Side-chain edits in a minibinder for glucose 1-dehydrogenase 2

The target is glucose 1-dehydrogenase 2: MRALFAQTTENFGRLDVLFNNAGSGAPAIPMDELTVEQWKRVVDVNLTGSFLCAQQAFKIMKAQDPQGGRIINNGSISAHTPRPFSVPYTATKHAITGLTKCISLDGRAHDIACSQIDIGNAITEMTERMTAGVPQADGTTMIEPRMPVEHVASAVVYMAELPLNTNVQFMTIMATKMPFVGRG

The starting minibinder is: LPLDKDKWKVVLLVFVNDVNGKIINYMLAVKIFKSKVTVIGYSDGKEMIRVKGMSNKRSQEVFEKFIELDENGIPLDDLFKEIKEEQEALN

Structure prediction before any mutation:
């Protein structure tokens, strides 16, 4: 991780914006079948990975002249509400919110802003397979609506363009009709 | 990516993929100065692409593609191939 960020400083001399997605999806695993190794792997990738990337960016932004920058953490709607069979994924995504808040608070003295974008059901080649439906808590399968990825990209650009005296602390962007707020 | 006025900016996009028990760190380092965009792409610290003078429109398309691959956990290999093919076609 350190070596990757050092190459950016060597090539370009500074870092102004980090888009931090040091996490990946996890397979659906029933509560009673989840191993310690599966749990630890998701924690290492999603939470530890996000922290290490943010830490390196923070070090560079604090040390550079002019000081400061912006860190945008990629969360998920799972930072708010889980999908079935998603214990380690959901736990780590909730923890990213804590990381975002800590970086935002601790970065203020150094002109470092931190925000989080929580994304639900973007349209991609992989989510085309969701047309067969996704598991629900009651054991049924439901086809969920999706949104064009262009709207996610536009949101990130807006968040990144703000002057450092203004910050979108949290943004939730999602397909309008996907189940999220509790009644489907 | 949007151009900032009369100063350059450096944007880093980090994506970590878990491929068969191996963690792969992908990065796109983007330098924007006026209308000129330089993109350097990395896989586990190894430089895979370096493009100078990319257009604003193309850099936005690359960013949209990065978001797409990121949201699906898809390796950046296809994006690197696409950019390499574009560079070869300019010969």
């Amino acid at each position: 991780m350190r070596a990757l960020f050092a190459q950016t400083t060597e090539n370009f001399g500074r870092l102004d914006v980090l888009f931090n997605n040091a996490g990946s999806g996890a397979p659906a695993i029933p509560m009673d079948e989840l191993t310690v190794e599966q749990w630890k792997r998701v924690v290492d990738v999603n939470l530890t990975g996000s922290f290490l990337c943010a830490q390196q960016a923070f070090k560079i932004m604090k040390a550079q002249d002019p000081q400061g920058g912006r860190i945008i953490n990629n969360g998920s709607i799972s930072a708010h509400t889980p999908r079935p069979f998603s214990v380690p994924y959901t736990a780590t995504k909730h923890a990213i919110t804590g990381l975002t808040k800590c970086i935002s608070l601790d970065g203020r003295a150094h002109d470092i802003a931190c925000s989080q974008i929580d994304i639900g059901n973007a349209i991609t080649e992989m989510t085309e397979r969701m047309t067969a439906g996704v598991p629900q808590a009651d054991g049924t399968t439901m086809i969920e609506p999706r949104m064009p990825v262009e709207h996610v990209a536009s949101a990130v650009v807006y968040m990144a363009e703000l002057p450092l005296n203004t910050n979108v602390q949290f943004m939730t962007i999602m397909a309008t009709k996907m189940p999220f707020v509790g009644r489907g | 990516l949007p151009l900032d006025k009369d100063k350059w900016k450096v944007v880093l996009l980090v994506f970590v993929n878990d491929v068969n028990g191996k963690i792969i760190n992908y990065m796109l380092a983007v330098k924007i100065f006026k209308s000129k965009v330089t993109v350097i792409g990395y896989s586990d610290g190894k430089e895979m692409i370096r493009v100078k003078g990319m257009s604003n429109k193309r850099s936005q398309e690359v960013f949209e593609k990065f978001i797409e691959l990121d949201e699906n956990g898809i390796p950046l290999d296809d994006l690197f191939k696409e950019i390499k093919e574009e560079q070869e076609a300019l010969n």

All structures and changes in binding described here are computational predictions, not experimental observations.

1. The first candidate makes the edit D44M in the starting design, which serves as the baseline until a candidate improves on it. The edit is predicted to be neutral. Neither aspartate nor methionine keeps a lasting contact with the target from this binder loop, so the added hydrophobic surface probably has nothing to settle against. The baseline is unchanged.

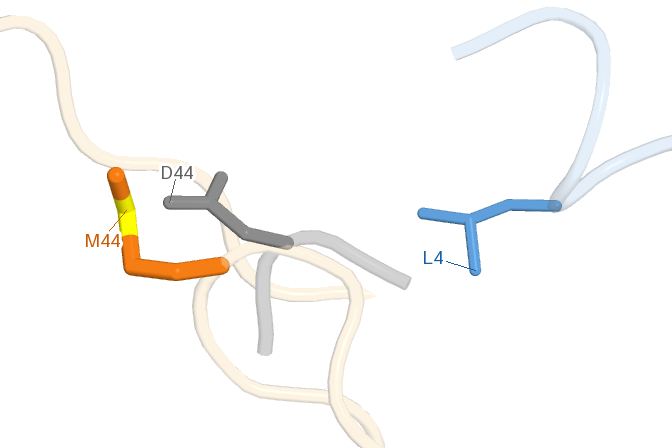
D44M is shown with target L4, with the old side chain in gray, the new one in orange and the target in blue. The close-ups each come from a single predicted structure, whose polar contacts are dashed; the discussion ignores those that don't recur across predictions.

2. I67R, in the binder's first helix, is predicted to be severely damaging. The isoleucine rests against target V149, V152 and A153, a nonpolar patch on a helix, whereas the arginine candidate cannot be placed on the target with any certainty. A long, charged side chain is probably hard to accommodate where it must shed water and finds no compensating charge. I67 stays.

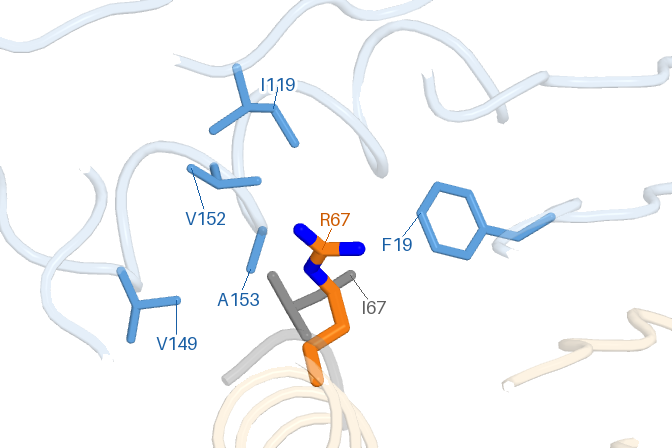
I67R is shown with target F19, I119, V149, V152 and A153.

3. E64Y, one turn earlier in that helix, is predicted to weaken binding. The glutamate lies against target E150, while the tyrosine also reaches V149 and A153. Elsewhere some contacts form and others lapse, including that of binder W8 with target R14. The local contacts do not explain the decline, but they show that covering more of the target need not help. The edit is dropped.

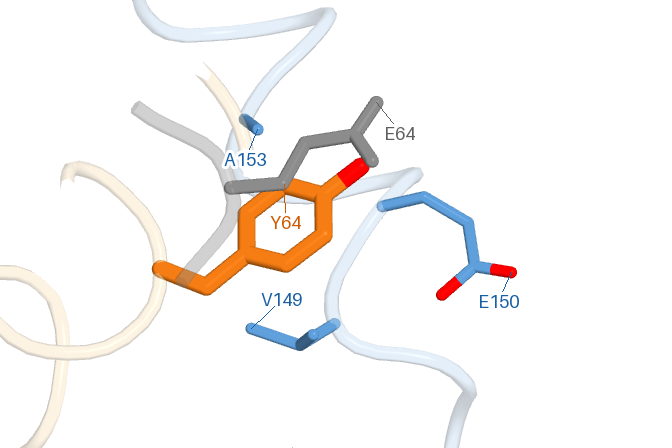
E64Y is shown beside target V149, E150 and A153.

4. The edit Y42N, in the binder's third strand, is predicted to be deleterious. Tyrosine only grazes target Q7 and N11, whereas asparagine touches target L4 and hydrogen bonds to Q7. Since direct contact increases, the cost may lie within the binder: tyrosine suits a β-strand much better than asparagine does. The baseline keeps Y42.

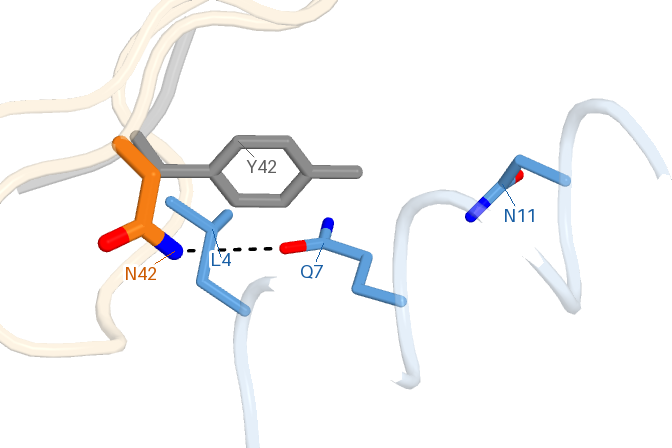
Y42N is shown with target L4, Q7 and N11.

5. N72D, in the first helix, is predicted to be tolerated, without benefit. Aspartate keeps the asparagine's hydrogen bond to target T124 and its contact with M126, and adds hydrogen bonds to the backbone of target E125 and M126. It also brings a negative charge close to that of E125, and the repulsion may cancel the gain. The edit is not carried forward.

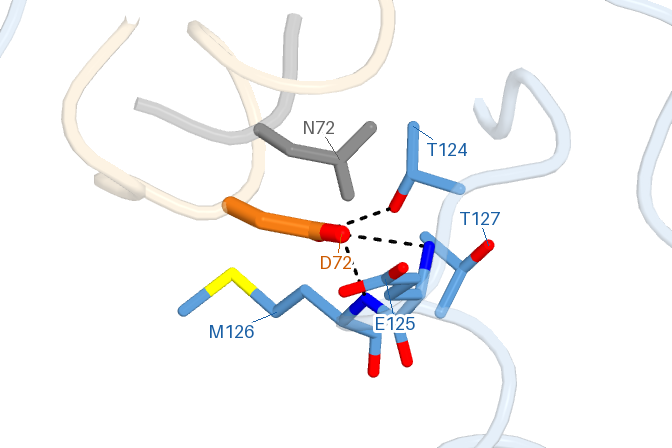
N72D is shown alongside target T124, E125, M126 and T127.

6. Y42R, back in the third strand, is predicted to weaken binding. Arginine lies against target Q7 and hydrogen bonds to it, where tyrosine makes only glancing contact. Both arginine and asparagine thus gain a bond to Q7 and fare worse, which suggests that the aromatic ring supplies something they lack, perhaps support for the binder's own sheet. Y42 again stays.

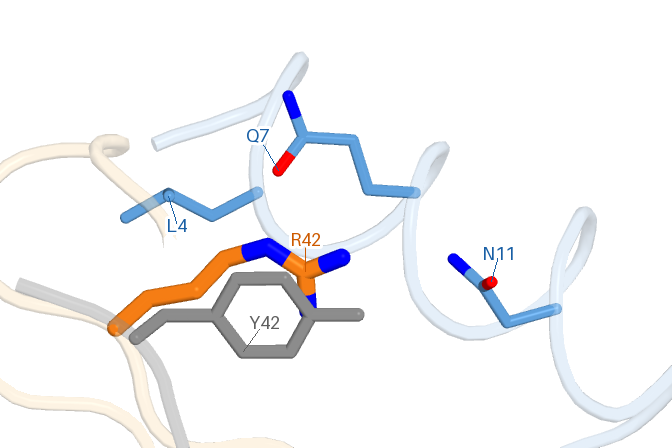
Y42R is shown with target L4, Q7 and N11.

7. V14T, in the binder's first strand, is predicted to strengthen binding. The valine contacts target L18 and C53, and its backbone pairs with that of target F19 and N21. Threonine preserves all this, reaches target F5 and adds a hydrogen bond from its backbone to N21. Nearby, binder V16 gains a backbone bond to target G23, while binder D70 loses its bond to N21. Threonine has the same strand-favoring branched shape as valine and may let the paired strands sit together better, although the V16 bond also appears in candidates that bring no gain. This candidate becomes the baseline.

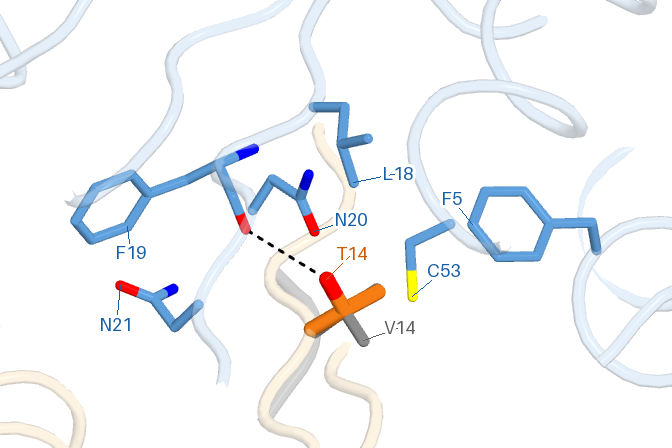
V14T is shown among target F5, L18, F19, N20, N21 and C53.

8. For L12I, on the same strand, the predicted effect is neutral. Isoleucine retains the leucine's backbone pairing with target V17 and F19 and its contacts with F5 and L18, and also touches target T8 and L15. Meanwhile binder T14 loses contact with L18, so the packing seems to be redistributed more than improved. The baseline retains L12.

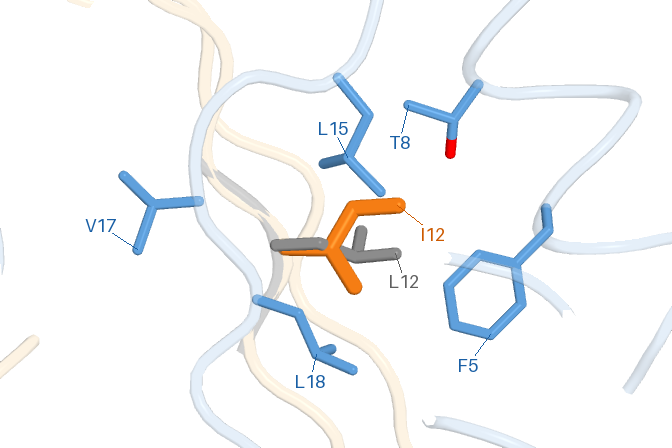
L12I is shown among target F5, T8, L15, V17 and L18.

9. D70V, in the first helix, is predicted to be beneficial. In the baseline, aspartate sits against target N21 and hydrogen bonds to target N74. Valine keeps the N21 contact and gives up the bond. A likely explanation is that stripping water from a carboxylate here costs more than the hydrogen bond repays, while valine occupies the space without that penalty. D70V joins V14T in the baseline.

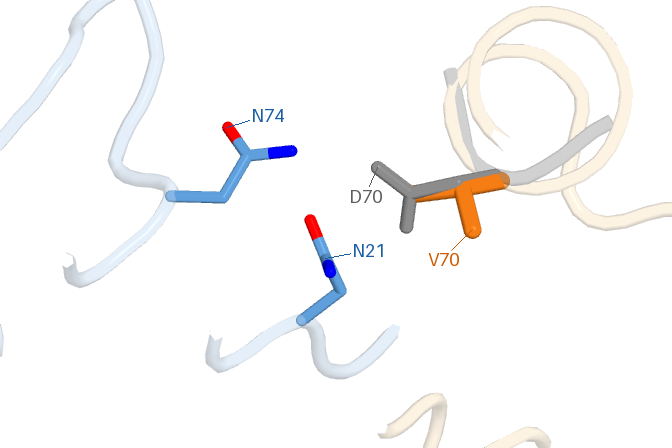
D70V is shown next to target N21 and N74.

10. F63M, earlier in the helix, is predicted to be tolerated. The phenylalanine spans target F19, A153, V156 and V157, of which methionine retains only V156. Binder I67 now touches F19, which may make up for part of the loss. With no net advantage, the edit is set aside.

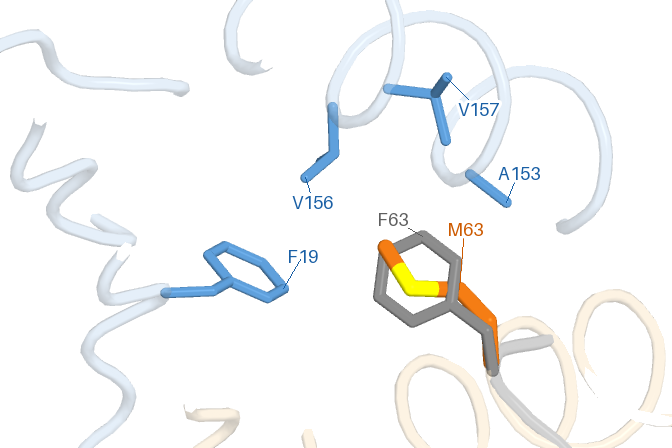
F63M is shown with target F19, A153, V156 and V157.

11. At the binder's amino terminus, L1F is predicted to be neutral. Leucine just brushes target V157, and phenylalanine makes fuller contact with it. The pairing is chemically suitable, but a contact made from a chain end, which is often mobile, may be worth little. The baseline stands.

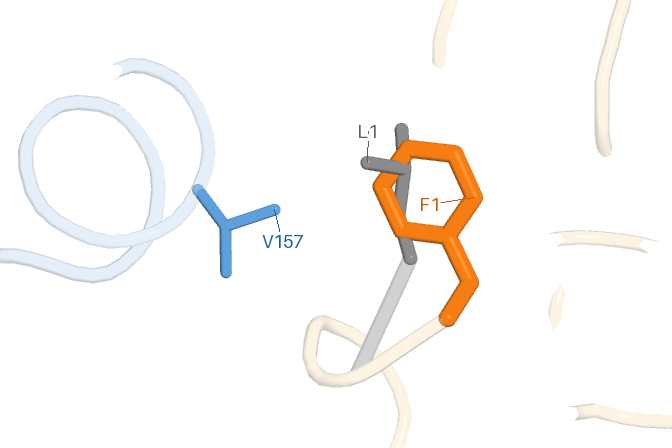
L1F is shown beside target V157.

12. I67V, in the first helix, is predicted to be tolerated. Valine is one carbon smaller than isoleucine yet still meets target V149, V152 and A153. Taken with the arginine candidate, this suggests that the patch accepts a small change in size provided the side chain remains compact and nonpolar. I67 remains in the baseline.

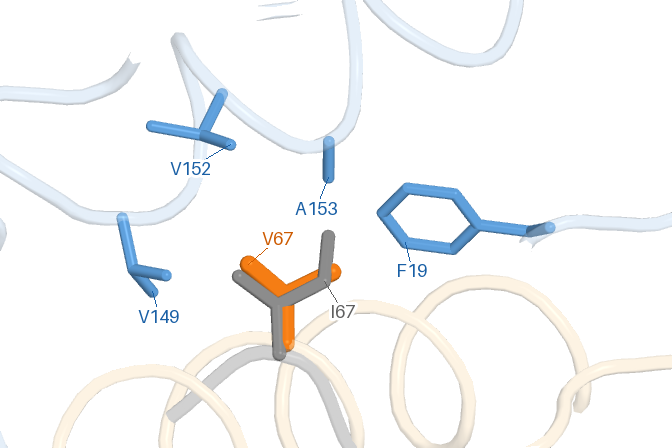
I67V is shown with target F19, V149, V152 and A153.

13. The neighboring edit F66Q is predicted to be deleterious. Phenylalanine reaches from the binder's helix to F19 and N21 on the target's strand, which glutamine scarcely contacts. Binder T14 also loses its hydrogen bond to the backbone of F19. The ring may therefore both supply nonpolar packing and steady the adjacent strand pairing. The edit is rejected.

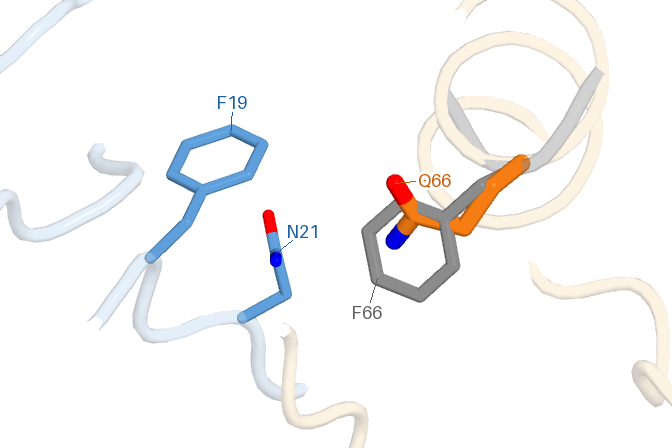
F66Q is shown next to target F19 and N21.

14. V30Y, in the binder's second strand, is predicted to be neutral. Valine has a marginal contact with target F12, and tyrosine has no persistent partner on the target. The binder shifts, so that its W8 gains contact with F12 while its L12 loses target T8 and L15, among other changes. These exchanges appear to balance, and V30 is kept.

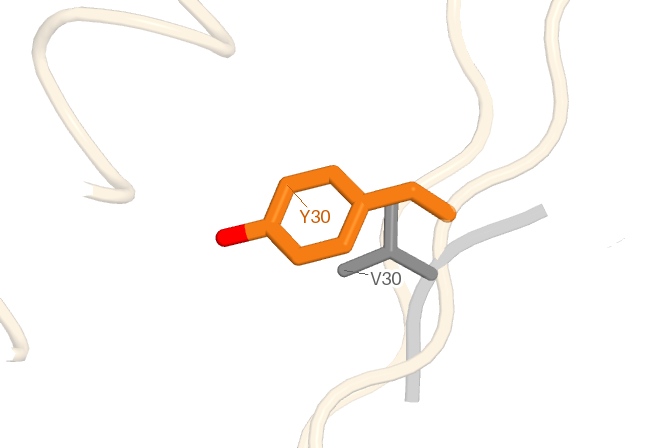
V30Y is shown with the old binder laid onto the new pose and no target residue near enough to draw.

15. E71M, in the first helix, is predicted to weaken binding greatly. Glutamate hydrogen bonds to target N74 and lies against I119. Methionine instead contacts target F19 and V152, and the binder moves, with its L12 losing target T8 and L15 and its T14 losing target F5. New contacts elsewhere evidently do not compensate. The glutamate's bond may help fix the position of the helix, a role methionine is poorly equipped to fill. E71 is retained.

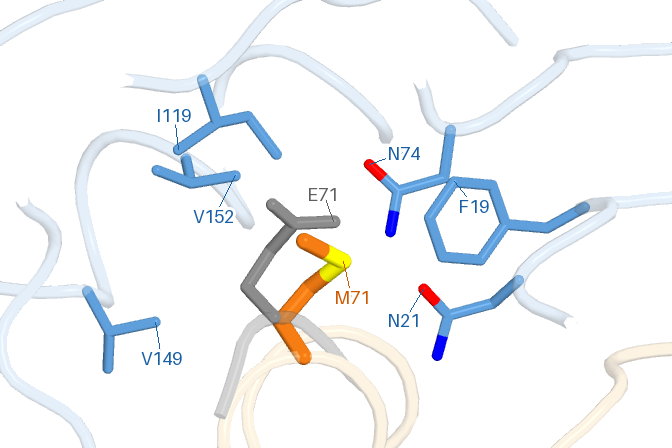
E71M is shown with target F19, N21, N74, I119, V149 and V152, with the old binder laid onto the new pose.

16. D18Y, in the first strand, is predicted to be tolerated. Aspartate forms a salt bridge with target R41, whereas tyrosine rests against R41 and also target V45. The wider packing, perhaps helped by a new salt bridge between binder K65 and target E125, seems to offset the lost charge pair. The baseline keeps D18.

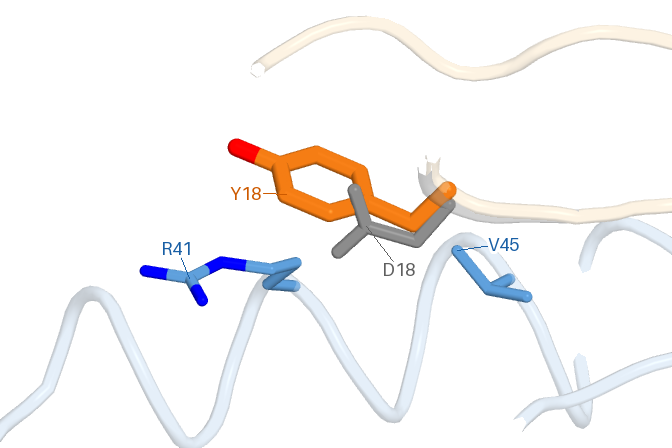
D18Y is shown beside target R41 and V45.

17. R50P, in a binder loop, is predicted to be advantageous. Arginine hydrogen bonds to target N11, which proline hardly reaches, so the local contact does not account for the gain. Farther away, binder K9 and I32 come against target E161, and I32 also meets V157, while the first strand gives up contacts with target F5 and L15. Proline restricts the backbone and may hold the loop in a shape that seats the rest of the binder better. R50P enters the baseline alongside V14T and D70V.

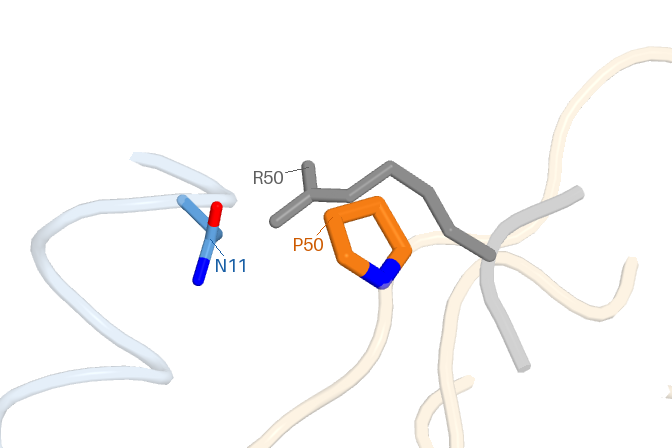
R50P is shown with target N11.

18. K34Q, in the loop after the second strand, is predicted to be neutral. Lysine and glutamine both hydrogen bond to target E161 through the binder's backbone, which probably explains why exchanging the side chain matters little. The edit is not adopted.

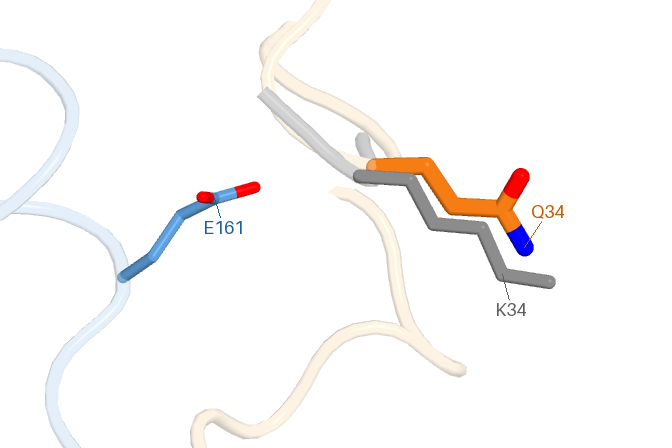
K34Q is shown next to target E161.

The best design overall carries V14T, D70V and R50P, and is predicted to bind far better than the starting design, with a confidently modelled interface. Its sequence is: LPLDKDKWKVVLLTFVNDVNGKIINYMLAVKIFKSKVTVIGYSDGKEMIPVKGMSNKRSQEVFEKFIELVENGIPLDDLFKEIKEEQEALN

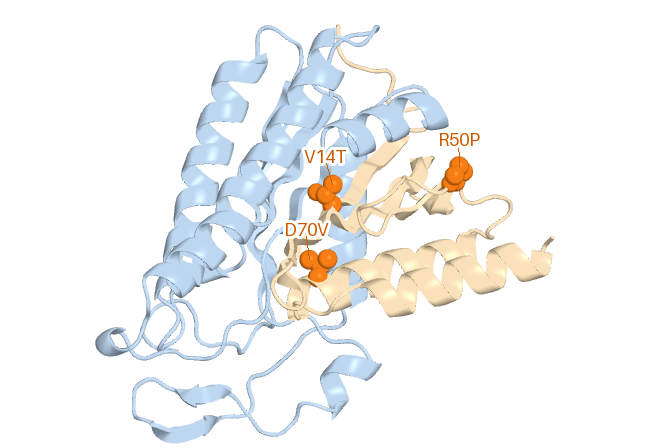
The whole final complex is shown with the target in pale blue, the binder in pale orange and the side chains changed by V14T, D70V and R50P as orange spheres.

The predictions favor a binder whose first strand pairs, through the backbone of positions 10, 12, 14 and 16, with the target segment from D16 to G23. Side chains on this strand should suit a sheet and fit the mostly nonpolar surface around target F5, L18 and C53. Leucine and isoleucine serve about equally at binder position 12, and threonine is preferred to valine at 14. Position 18 can meet target R41 with either aspartate or tyrosine.

The binder's first helix supplies the other main part of the interface. Here the predictions favor phenylalanine or methionine at 63, phenylalanine at 66 against target F19, and isoleucine or valine at 67 against target V149, V152 and A153. The adjacent positions 70 and 71 have different needs: valine is preferred to aspartate at 70, whereas 71 does best keeping the glutamate that bonds to target N74. At the margin of the interface, tyrosine at binder position 42 and proline at 50 are favored, possibly for their effect on the binder's own shape.

The edits predicted to be most damaging, and so most to be avoided, are arginine at binder position 67 and methionine at 71, followed by glutamine at 66, tyrosine at 64, and asparagine or arginine at 42. An added contact or hydrogen bond is not by itself a sign of stronger predicted binding.